The residue that gives this site its character is a methionine on a long helix of the target. It sits among a leucine, a valine, a histidine and a serine, so the middle of the patch is greasy and its edges are polar. The target is the Activator of Hsp90 ATPase homologue 1/2-like C-terminal domain-containing protein from Candidatus Heimdallarchaeota archaeon LC_3. The binder is an 86-residue helical minibinder.

Every structure here, and every shift in binding, is a structure prediction model's estimate of the interface and not a measurement; whether any of these designs really binds is unknown.

Target sequence: MYEMIQEITIESNINNVYDALVEEEQLTQWWTHSVKTKPVIGSTSEFGFYGGQVVFKMTVIDLKKPKSVQWECVGGLPEWVDTKLSFTLKEHENRTVLRFKHLNWKSTENLFGMVNHSWALYLKSLKDFIETGTGAPNTT

Starting binder sequence: NKILKDYIKRLRKVAEKAVEKGEEEDKEEAMRELIELMDQFEREIRENPDIESEEEKEELIEYLRQIALFIYAFLLDIILREKRSQ

The two are predicted to dock like this:
Amino acid sequence: MYEMIQEITIESNINNVYDALVEEEQLTQWWTHSVKTKPVIGSTSEFGFYGGQVVFKMTVIDLKKPKSVQWECVGGLPEWVDTKLSFTLKEHENRTVLRFKHLNWKSTENLFGMVNHSWALYLKSLKDFIETGTGAPNTT
Amino acid sequence: NKILKDYIKRLRKVAEKAVEKGEEEDKEEAMRELIELMDQFEREIRENPDIESEEEKEELIEYLRQIALFIYAFLLDIILREKRSQ
């Protein structure tokens, strides 16, 4: 099994970063404008792209406020099924280090590299949203 | 499975070449090429005598459509972000 790992530093406290990962209204400002989610373990979140032609369906599997949020991918592209998203947070003074993983991939040969590139774009969107109030979510 | 790997590789390479070249026009051309490739792949699969089940043909085509759509979305997403940074 393979994983991608990225790490960013966000100039904000850990609670602000955690809230941006779990609150539906905030997710629409950095990830995609089409979000349906509840911060409840076992619930299914839906993240839509291109008018719903691509929809990530993900089950919330971990909510350890303010340090950890995880989903398991259960729908969307076949390669994503059974993969997991992991956001872990550590605070140093007034900054937060976010460690992102997309793990449990069966192969790196197909979409893995493009998904890795895409995550870099969205993690920058998250950082920009928290630090400036303006993200770059997917807009159809 | 080997048939599917080859089709996915051809779709992936279209996007990789466009990203490597870096120009918006290259990505727009790649997006058009993805549409043409999918039309070609659908014909090849439907006409493939080694795939006897219509259900299996449709499953392969739908799988490839989802991959092609993701790659299309990926390229468009990059284009839109590059315009925003101008």

The methionine is Met114 of the target. In the starting model, the binder reached it with Arg12 and Ala15 from helix 1 and with Ile71 and Phe74 from helix 3. Helix 3 did most of the remaining work. Phe70 lay over the target's Leu77, Leu111 and Val115, Tyr63 rested on Pro78, Asp77 hydrogen-bonded to Tyr122, and Arg81 and Arg84 reached the loop around Ala136. Each variant below was built on the working design, meaning the best one so far.

The first variant combined I8L, L11M and I35K. Ile8, on helix 1, sat against the target's Asn110, while Leu11 (helix 1) and Ile35 (helix 2) had no lasting contact with the target. For the binder carrying all three, association with the target was predicted to be favored over the starting design. Leu8 kept the contact with Asn110, and positions 11 and 35 still touched nothing. Elsewhere, binder Phe70 gained target Phe56 and binder Tyr72 gained target Tyr50, while Leu69 let go of Val54. The contacts don't show which substitution mattered, so none can take the credit. All three were carried forward.

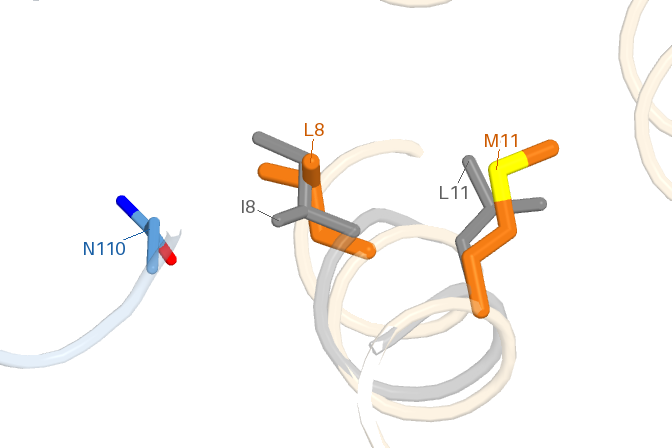
Close-up of I8L and L11M beside the target's Asn110, with old side chains in gray, new ones in orange and target residues in blue. These views use one predicted model apiece and draw its polar contacts as dashes; only those that persist from model to model count as bonds in the text.

Next came D77E. Asp77, on helix 3, made a hydrogen bond to the target's Tyr122. The predicted consequence for binding was impairment, plain but not drastic. Glu77 leaned against Tyr122 without the hydrogen bond, Arg81 lost its own hydrogen bond to the same tyrosine, and Phe70 came away from Phe56. The acid was the same but one carbon longer, so the likely reason is that the extra length didn't suit this spot. Asp77 stayed.

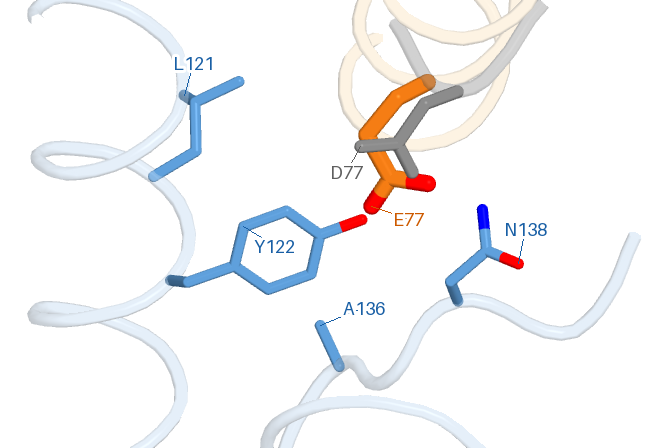
Close-up of D77E with the target's Leu121, Tyr122, Ala136 and Asn138.

A15L changed a small helix 1 residue that only grazed Met114. Re: A15L on this binder, the model expected it to bind the target much more loosely. Leu15 made fuller contact with Met114, and Phe70 now reached that methionine too, but Arg12 lost its packing against Asn110. More contact did not mean a better prediction here; probably the larger side chain crowded a place that suits a small one. The working design kept Ala15.

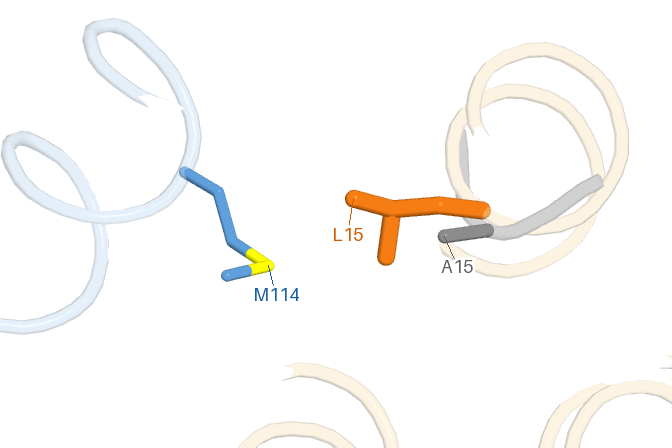
Close-up of A15L with the target's Met114.

Another variant carried Y63G, F70M and I78S, all on helix 3. Tyr63 covered Pro78, Phe70 filled the space between Phe56, Leu77, Leu111 and Val115, and Ile78 lightly met His117 and Leu121. Our model suggested that this trio severely hinders recognition of the target. It could not place the altered binder on the site with any confidence, so there are no new contacts to interpret. All three substitutions cut back nonpolar or aromatic surface, which may be why, but the trio can't say which loss counted most. None was kept.

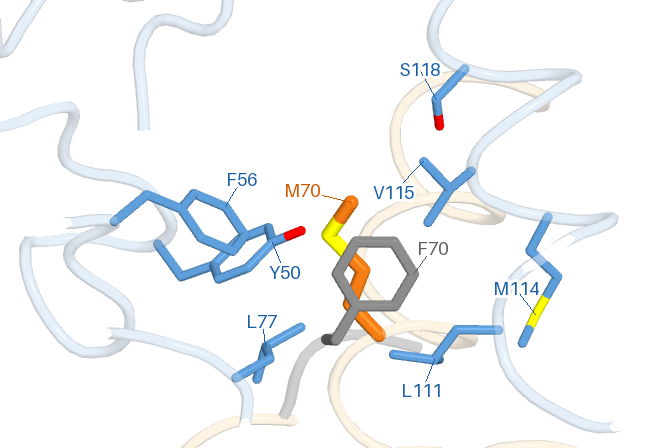
Close-up of F70M with the target's Tyr50, Phe56, Leu77, Leu111, Met114, Val115 and Ser118.

I78F tested the same position alone, going larger. Ile78 had only a light touch on His117 and Leu121. With I78F, the binder was predicted to hold the target far less firmly. Phe78 pressed fully against both residues, and Leu69 regained Val54, so the contact list actually grew. As with Ala15, the likely problem is bulk: a ring where there was room for a modest aliphatic side chain. Ile78 remained in the working design.

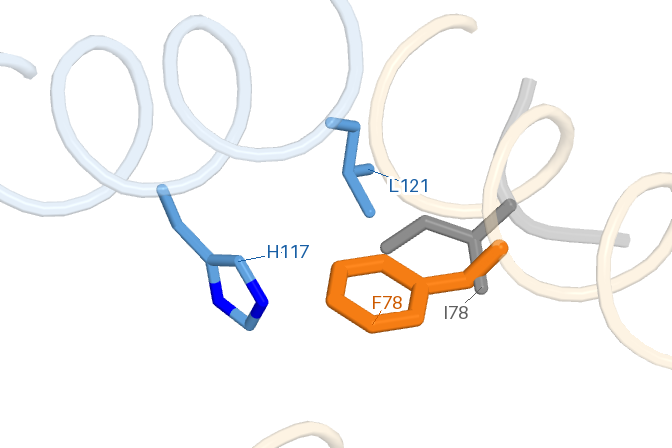
Close-up of I78F with the target's His117 and Leu121.

L80E came next. Leu80, further along helix 3, just brushed Thr139. For the binder carrying L80E, predicted association with the target was on par with the working design. Glu80 brushed the neighboring Thr140 instead. With so little contact before or after, it makes sense that a change from greasy to charged had little effect. The substitution was not adopted.

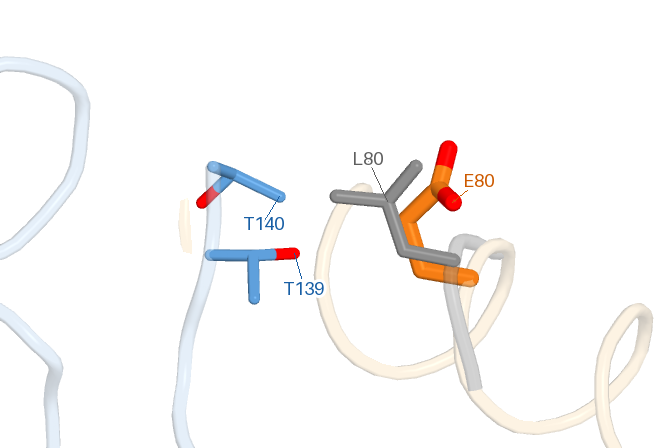
Close-up of L80E with the target's Thr139 and Thr140.

Then F74W. Phe74 sat near the center of the helix 3 face, against Met114, His117 and Ser118. The binder was changed by F74W, and the predicted result for binding was no net effect. Trp74 still lay against Met114 and His117, and its side chain added hydrogen bonds to the backbone of Met114 and to Ser118. The position evidently accepts another large aromatic, though the extra hydrogen bonds brought no predicted gain. Phe74 stayed.

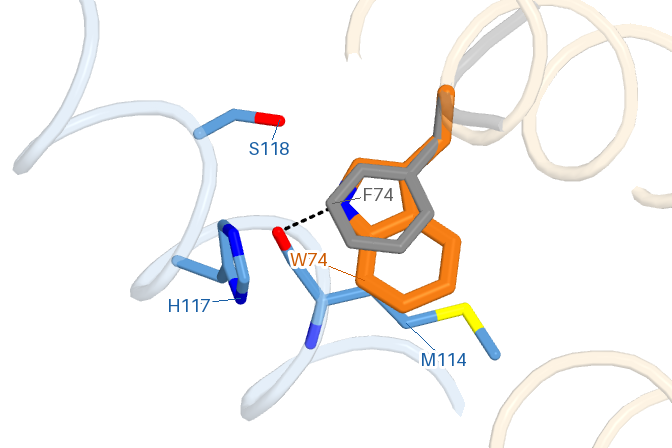
Close-up of F74W with the target's Met114, His117 and Ser118.

Y72F removed a single hydroxyl. Tyr72, on helix 3, rested on the target's Tyr50. Re: Y72F on this binder, the prediction was that it binds the target more loosely. Phe72 still rested on Tyr50, so the contacts alone don't explain the drop. The one chemical difference is lost polarity, which hints that this position prefers a polar group. Tyr72 was retained.

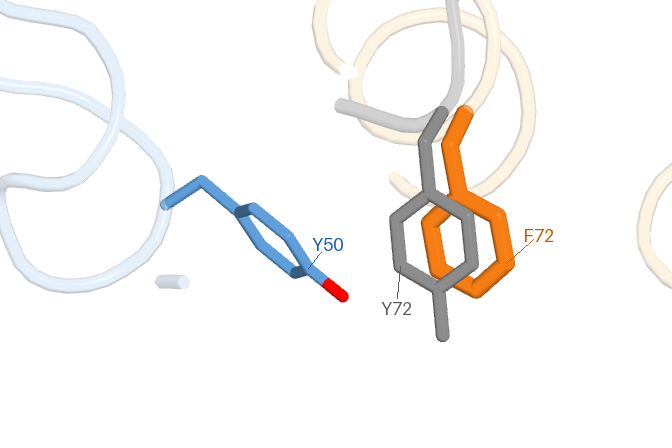
Close-up of Y72F with the target's Tyr50.

F74N returned to Phe74 and its contacts with Met114, His117 and Ser118, this time putting in a small polar side chain. Our model suggested that F74N badly hinders recognition of the target. The binder no longer had a trustworthy placement, so no new contacts can be read. Asparagine offers far less nonpolar surface to Met114, which is the likely reason. The working design was unchanged.

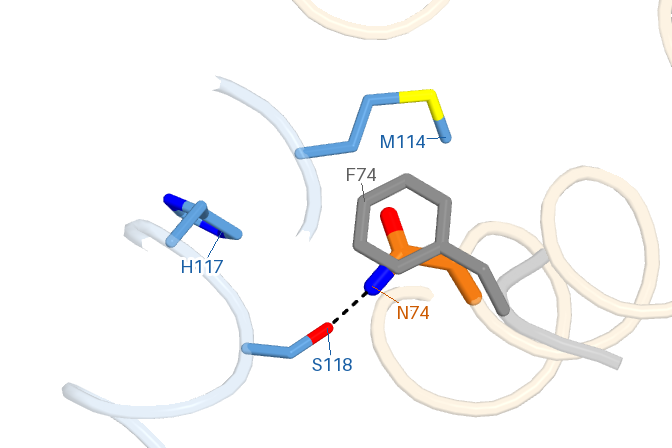
Close-up of F74N with the target's Met114, His117 and Ser118.

The next variant joined Y63F, F70M and F74Y. The old residues covered Pro78 (Tyr63), the Phe56, Leu77, Leu111 and Val115 pocket (Phe70), and Met114, His117 and Ser118 (Phe74). With these three, the binder was predicted to hold the target less firmly. Phe63 kept Pro78, Met70 kept only Leu77 and Leu111, and Tyr74 kept Met114 and His117 while adding a hydrogen bond to His117. Gln66 picked up Leu77 and Pro78, but Arg12 lost Asn110, Ile71 lost Leu111, and Arg81 lost its hydrogen bond to Tyr122. The narrower reach of Met70 may have contributed, but the trio doesn't isolate it. It was set aside.

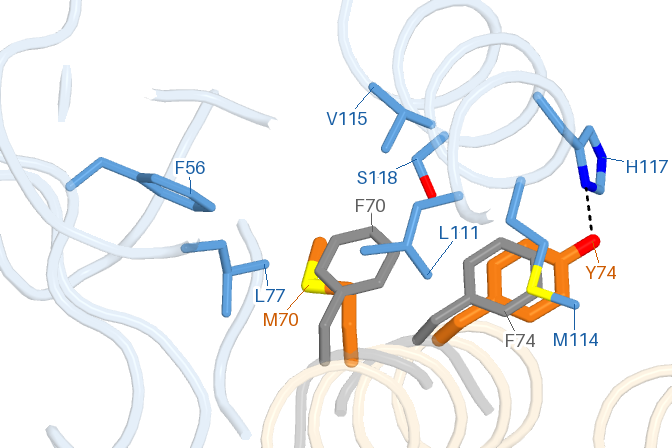
Close-up of F70M and F74Y with the target's Phe56, Leu77, Leu111, Met114, Val115, His117 and Ser118.

I71M, Y72F and F74L were then combined. Ile71 sat on Leu111 and Met114, Tyr72 on Tyr50, and Phe74 on Met114, His117 and Ser118. For the binder carrying this set, predicted association was strongly disfavored relative to the working design. Met71 kept both its contacts, Phe72 lost its hold on Tyr50, and Leu74 kept only Met114. Y72F had already lowered the prediction alone, though by less; losing the ring at position 74 may have added to that. The working design stood.

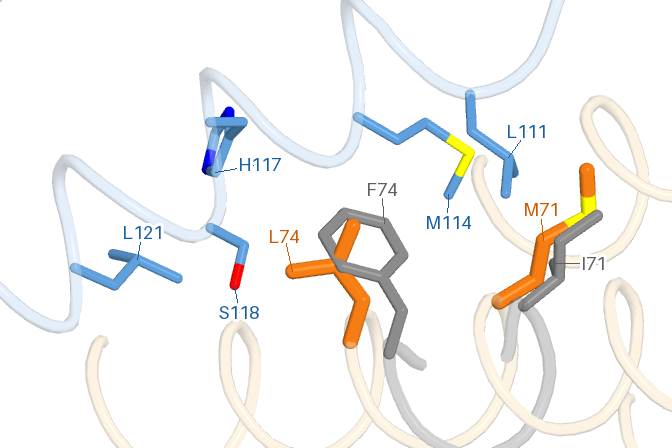
Close-up of F74L and I71M with the target's Leu111, Met114, His117, Ser118 and Leu121.

L8T, Q66I and L76I came together. Leu8 lay on Asn110, Gln66 skimmed Gly76, Leu77 and Pro78, and Leu76 rested on Tyr50. The predicted outcome for binding was impairment. Thr8 hardly reached Asn110, Ile66 sat more squarely on Leu77 and Pro78, and Ile76 stayed on Tyr50. Leu69 gained Val54 and Asp77 now leaned on Tyr122, but Phe70 lost Phe56 and Arg81 lost its hydrogen bond to Tyr122. Those losses fit the drop, but they can't be pinned on any one substitution. None was kept.

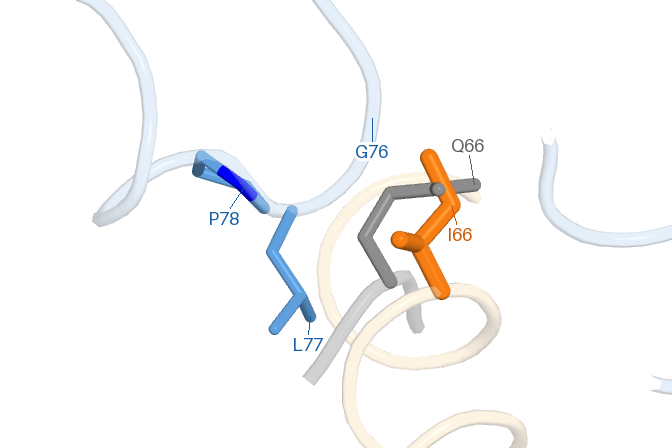
Close-up of Q66I with the target's Gly76, Leu77 and Pro78.

R12H, F70L and R84L followed. Arg12's side chain hydrogen-bonded to the backbone of Glu109 and lay along Glu109, Asn110 and Met114; Phe70 filled its usual pocket; Arg84 rested on Ala136. Re: this trio, the model expected the binder to hold on far more loosely. No reliable placement came back. Two long basic side chains and a ring had been lost together, so the cause can't be narrowed further. The working design kept all three original residues.

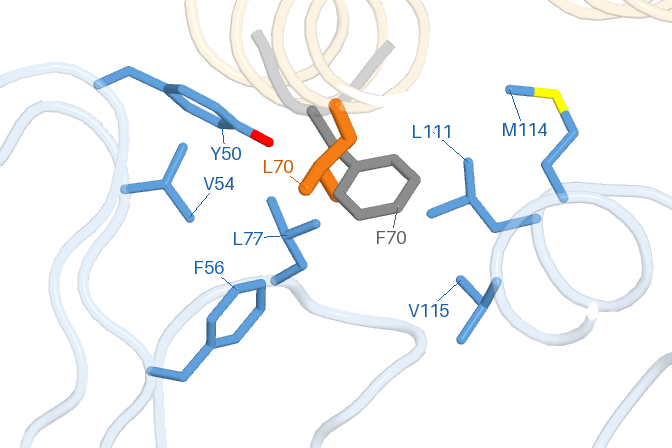
Close-up of F70L with the target's Tyr50, Val54, Phe56, Leu77, Leu111, Met114 and Val115.

D6S, Q66L and F74N made up another variant. Asp6 touched nothing on the target, Gln66 skimmed Gly76, Leu77 and Pro78, and Phe74 held Met114, His117 and Ser118. Our model suggested that the set greatly hinders recognition of the target. Ser6 was still contact-free, and Leu66 only skimmed Gln53, Gly76 and Leu77. Asn74 touched Met114 and hydrogen-bonded to Ser118. F74N had done comparable predicted damage alone, so a hydrogen bond probably can't replace the lost ring. The variant was dropped.

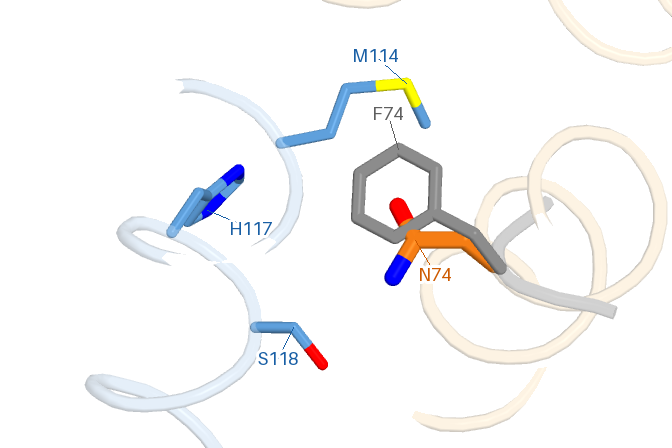
Close-up of F74N, from the variant with D6S and Q66L, with the target's Met114, His117 and Ser118.

Y72E revisited Tyr72, which rested on Tyr50. With Y72E, the binder was predicted to hold the target more firmly. Glu72 stayed against Tyr50 and added a hydrogen bond to it, while Gln66 settled on Pro78 and Leu80 on Thr140. An acidic group can hydrogen-bond to a tyrosine where phenylalanine can't, which agrees with the earlier Y72F result. Glu72 became part of the working design.

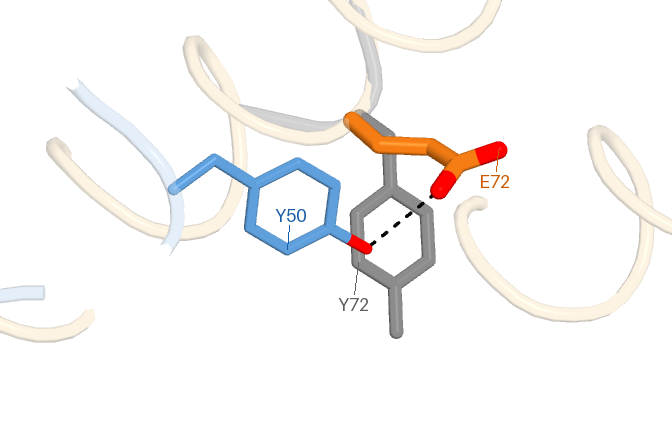
Close-up of Y72E with the target's Tyr50.

L75Y altered a helix 3 residue that had no lasting contact with the target. For the binder carrying L75Y, predicted association was heavily disfavored relative to the working design. Tyr75 pushed onto Met114 and His117, and the whole pose shifted. Phe74 left Met114 for Phe49 and Phe56, Leu8 lost Asn110, and Ile71 lost Leu111, although Ala73's backbone gained a hydrogen bond to Asn138. The bulky newcomer probably displaced contacts that were already working. Leu75 stayed.

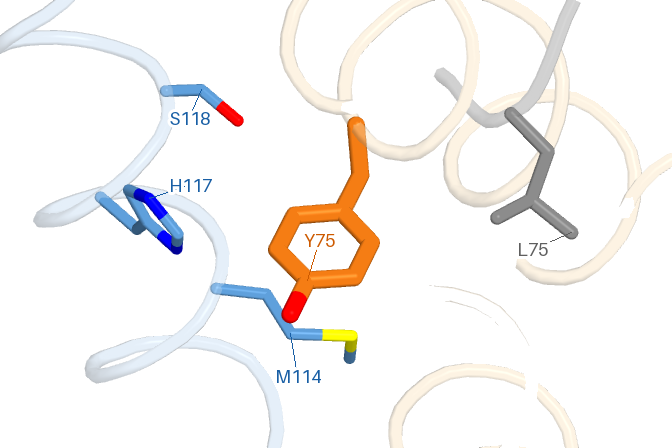
Close-up of L75Y, with the old binder laid onto the new pose, and the target's Met114, His117 and Ser118.

A73N changed a small residue that sat against Tyr50. The binder was changed by A73N, and the predicted result for binding was enhancement. Asn73 kept Tyr50, added Thr140 and formed a hydrogen bond to it. Leu80 also gained Thr139, while Arg81 lost its packing against Ala136. A polar side chain facing a threonine is a sensible match, and the likely source of the gain. Asn73 joined the working design.

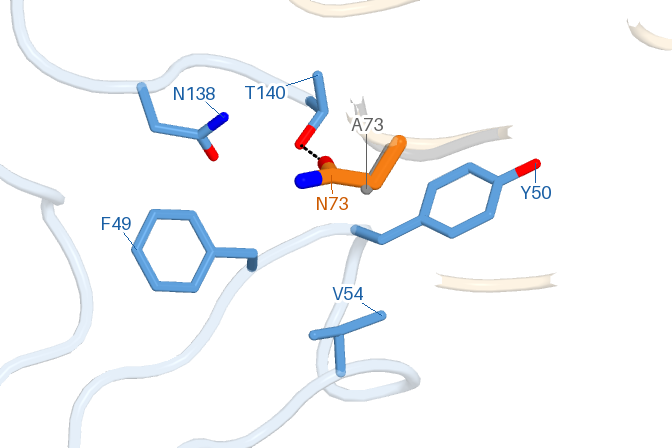
Close-up of A73N with the target's Phe49, Tyr50, Val54, Asn138 and Thr140.

That last design was the overall best, carrying I8L, L11M, I35K, Y72E and A73N, and it was predicted to bind far better than the start.

Final binder sequence: NKILKDYLKRMRKVAEKAVEKGEEEDKEEAMRELKELMDQFEREIRENPDIESEEEKEELIEYLRQIALFIENFLLDIILREKRSQ

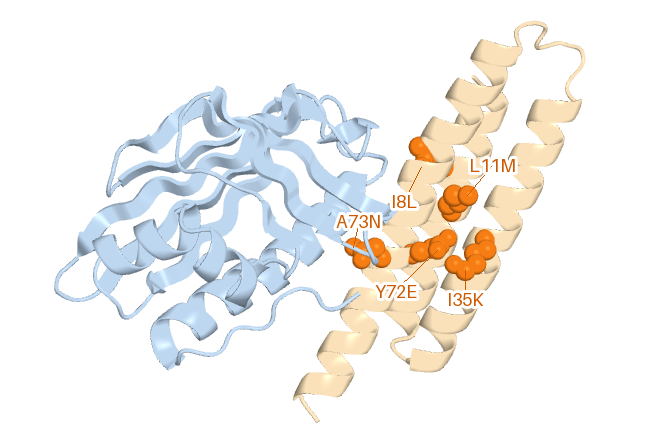
The whole final complex, with the target in pale blue, the binder in pale orange and the side chains that differ from the start as orange spheres.

So what does this target want from a binder? The predictions favored a large aromatic at position 74, over Met114 and His117. Trp matched Phe there, Asn did badly alone and in company, and Leu and Tyr appeared only in weaker combinations. Phe70 looked valuable in the pocket of Phe56, Leu77, Leu111 and Val115; every variant with Met or Leu there fell, but always alongside other substitutions.

Around that greasy center, the predictions favored polar groups aimed at polar partners: Glu72 for Tyr50, Asn73 for Thr140, and Asp77, not the longer Glu, for Tyr122. Phe at position 72 is best avoided. Arg12, Arg81 and Arg84 reached backbone on the target's loops and seem worth keeping, though Arg81 was never changed and the other two only in a group.

The clearest thing to avoid was added bulk where the fit was already close: Leu at 15, Phe at 78 and Tyr at 75 all gained contacts and still fell far in the predictions. Position 80 tolerated either Leu or Glu when tested, so it looks like a freer place to experiment.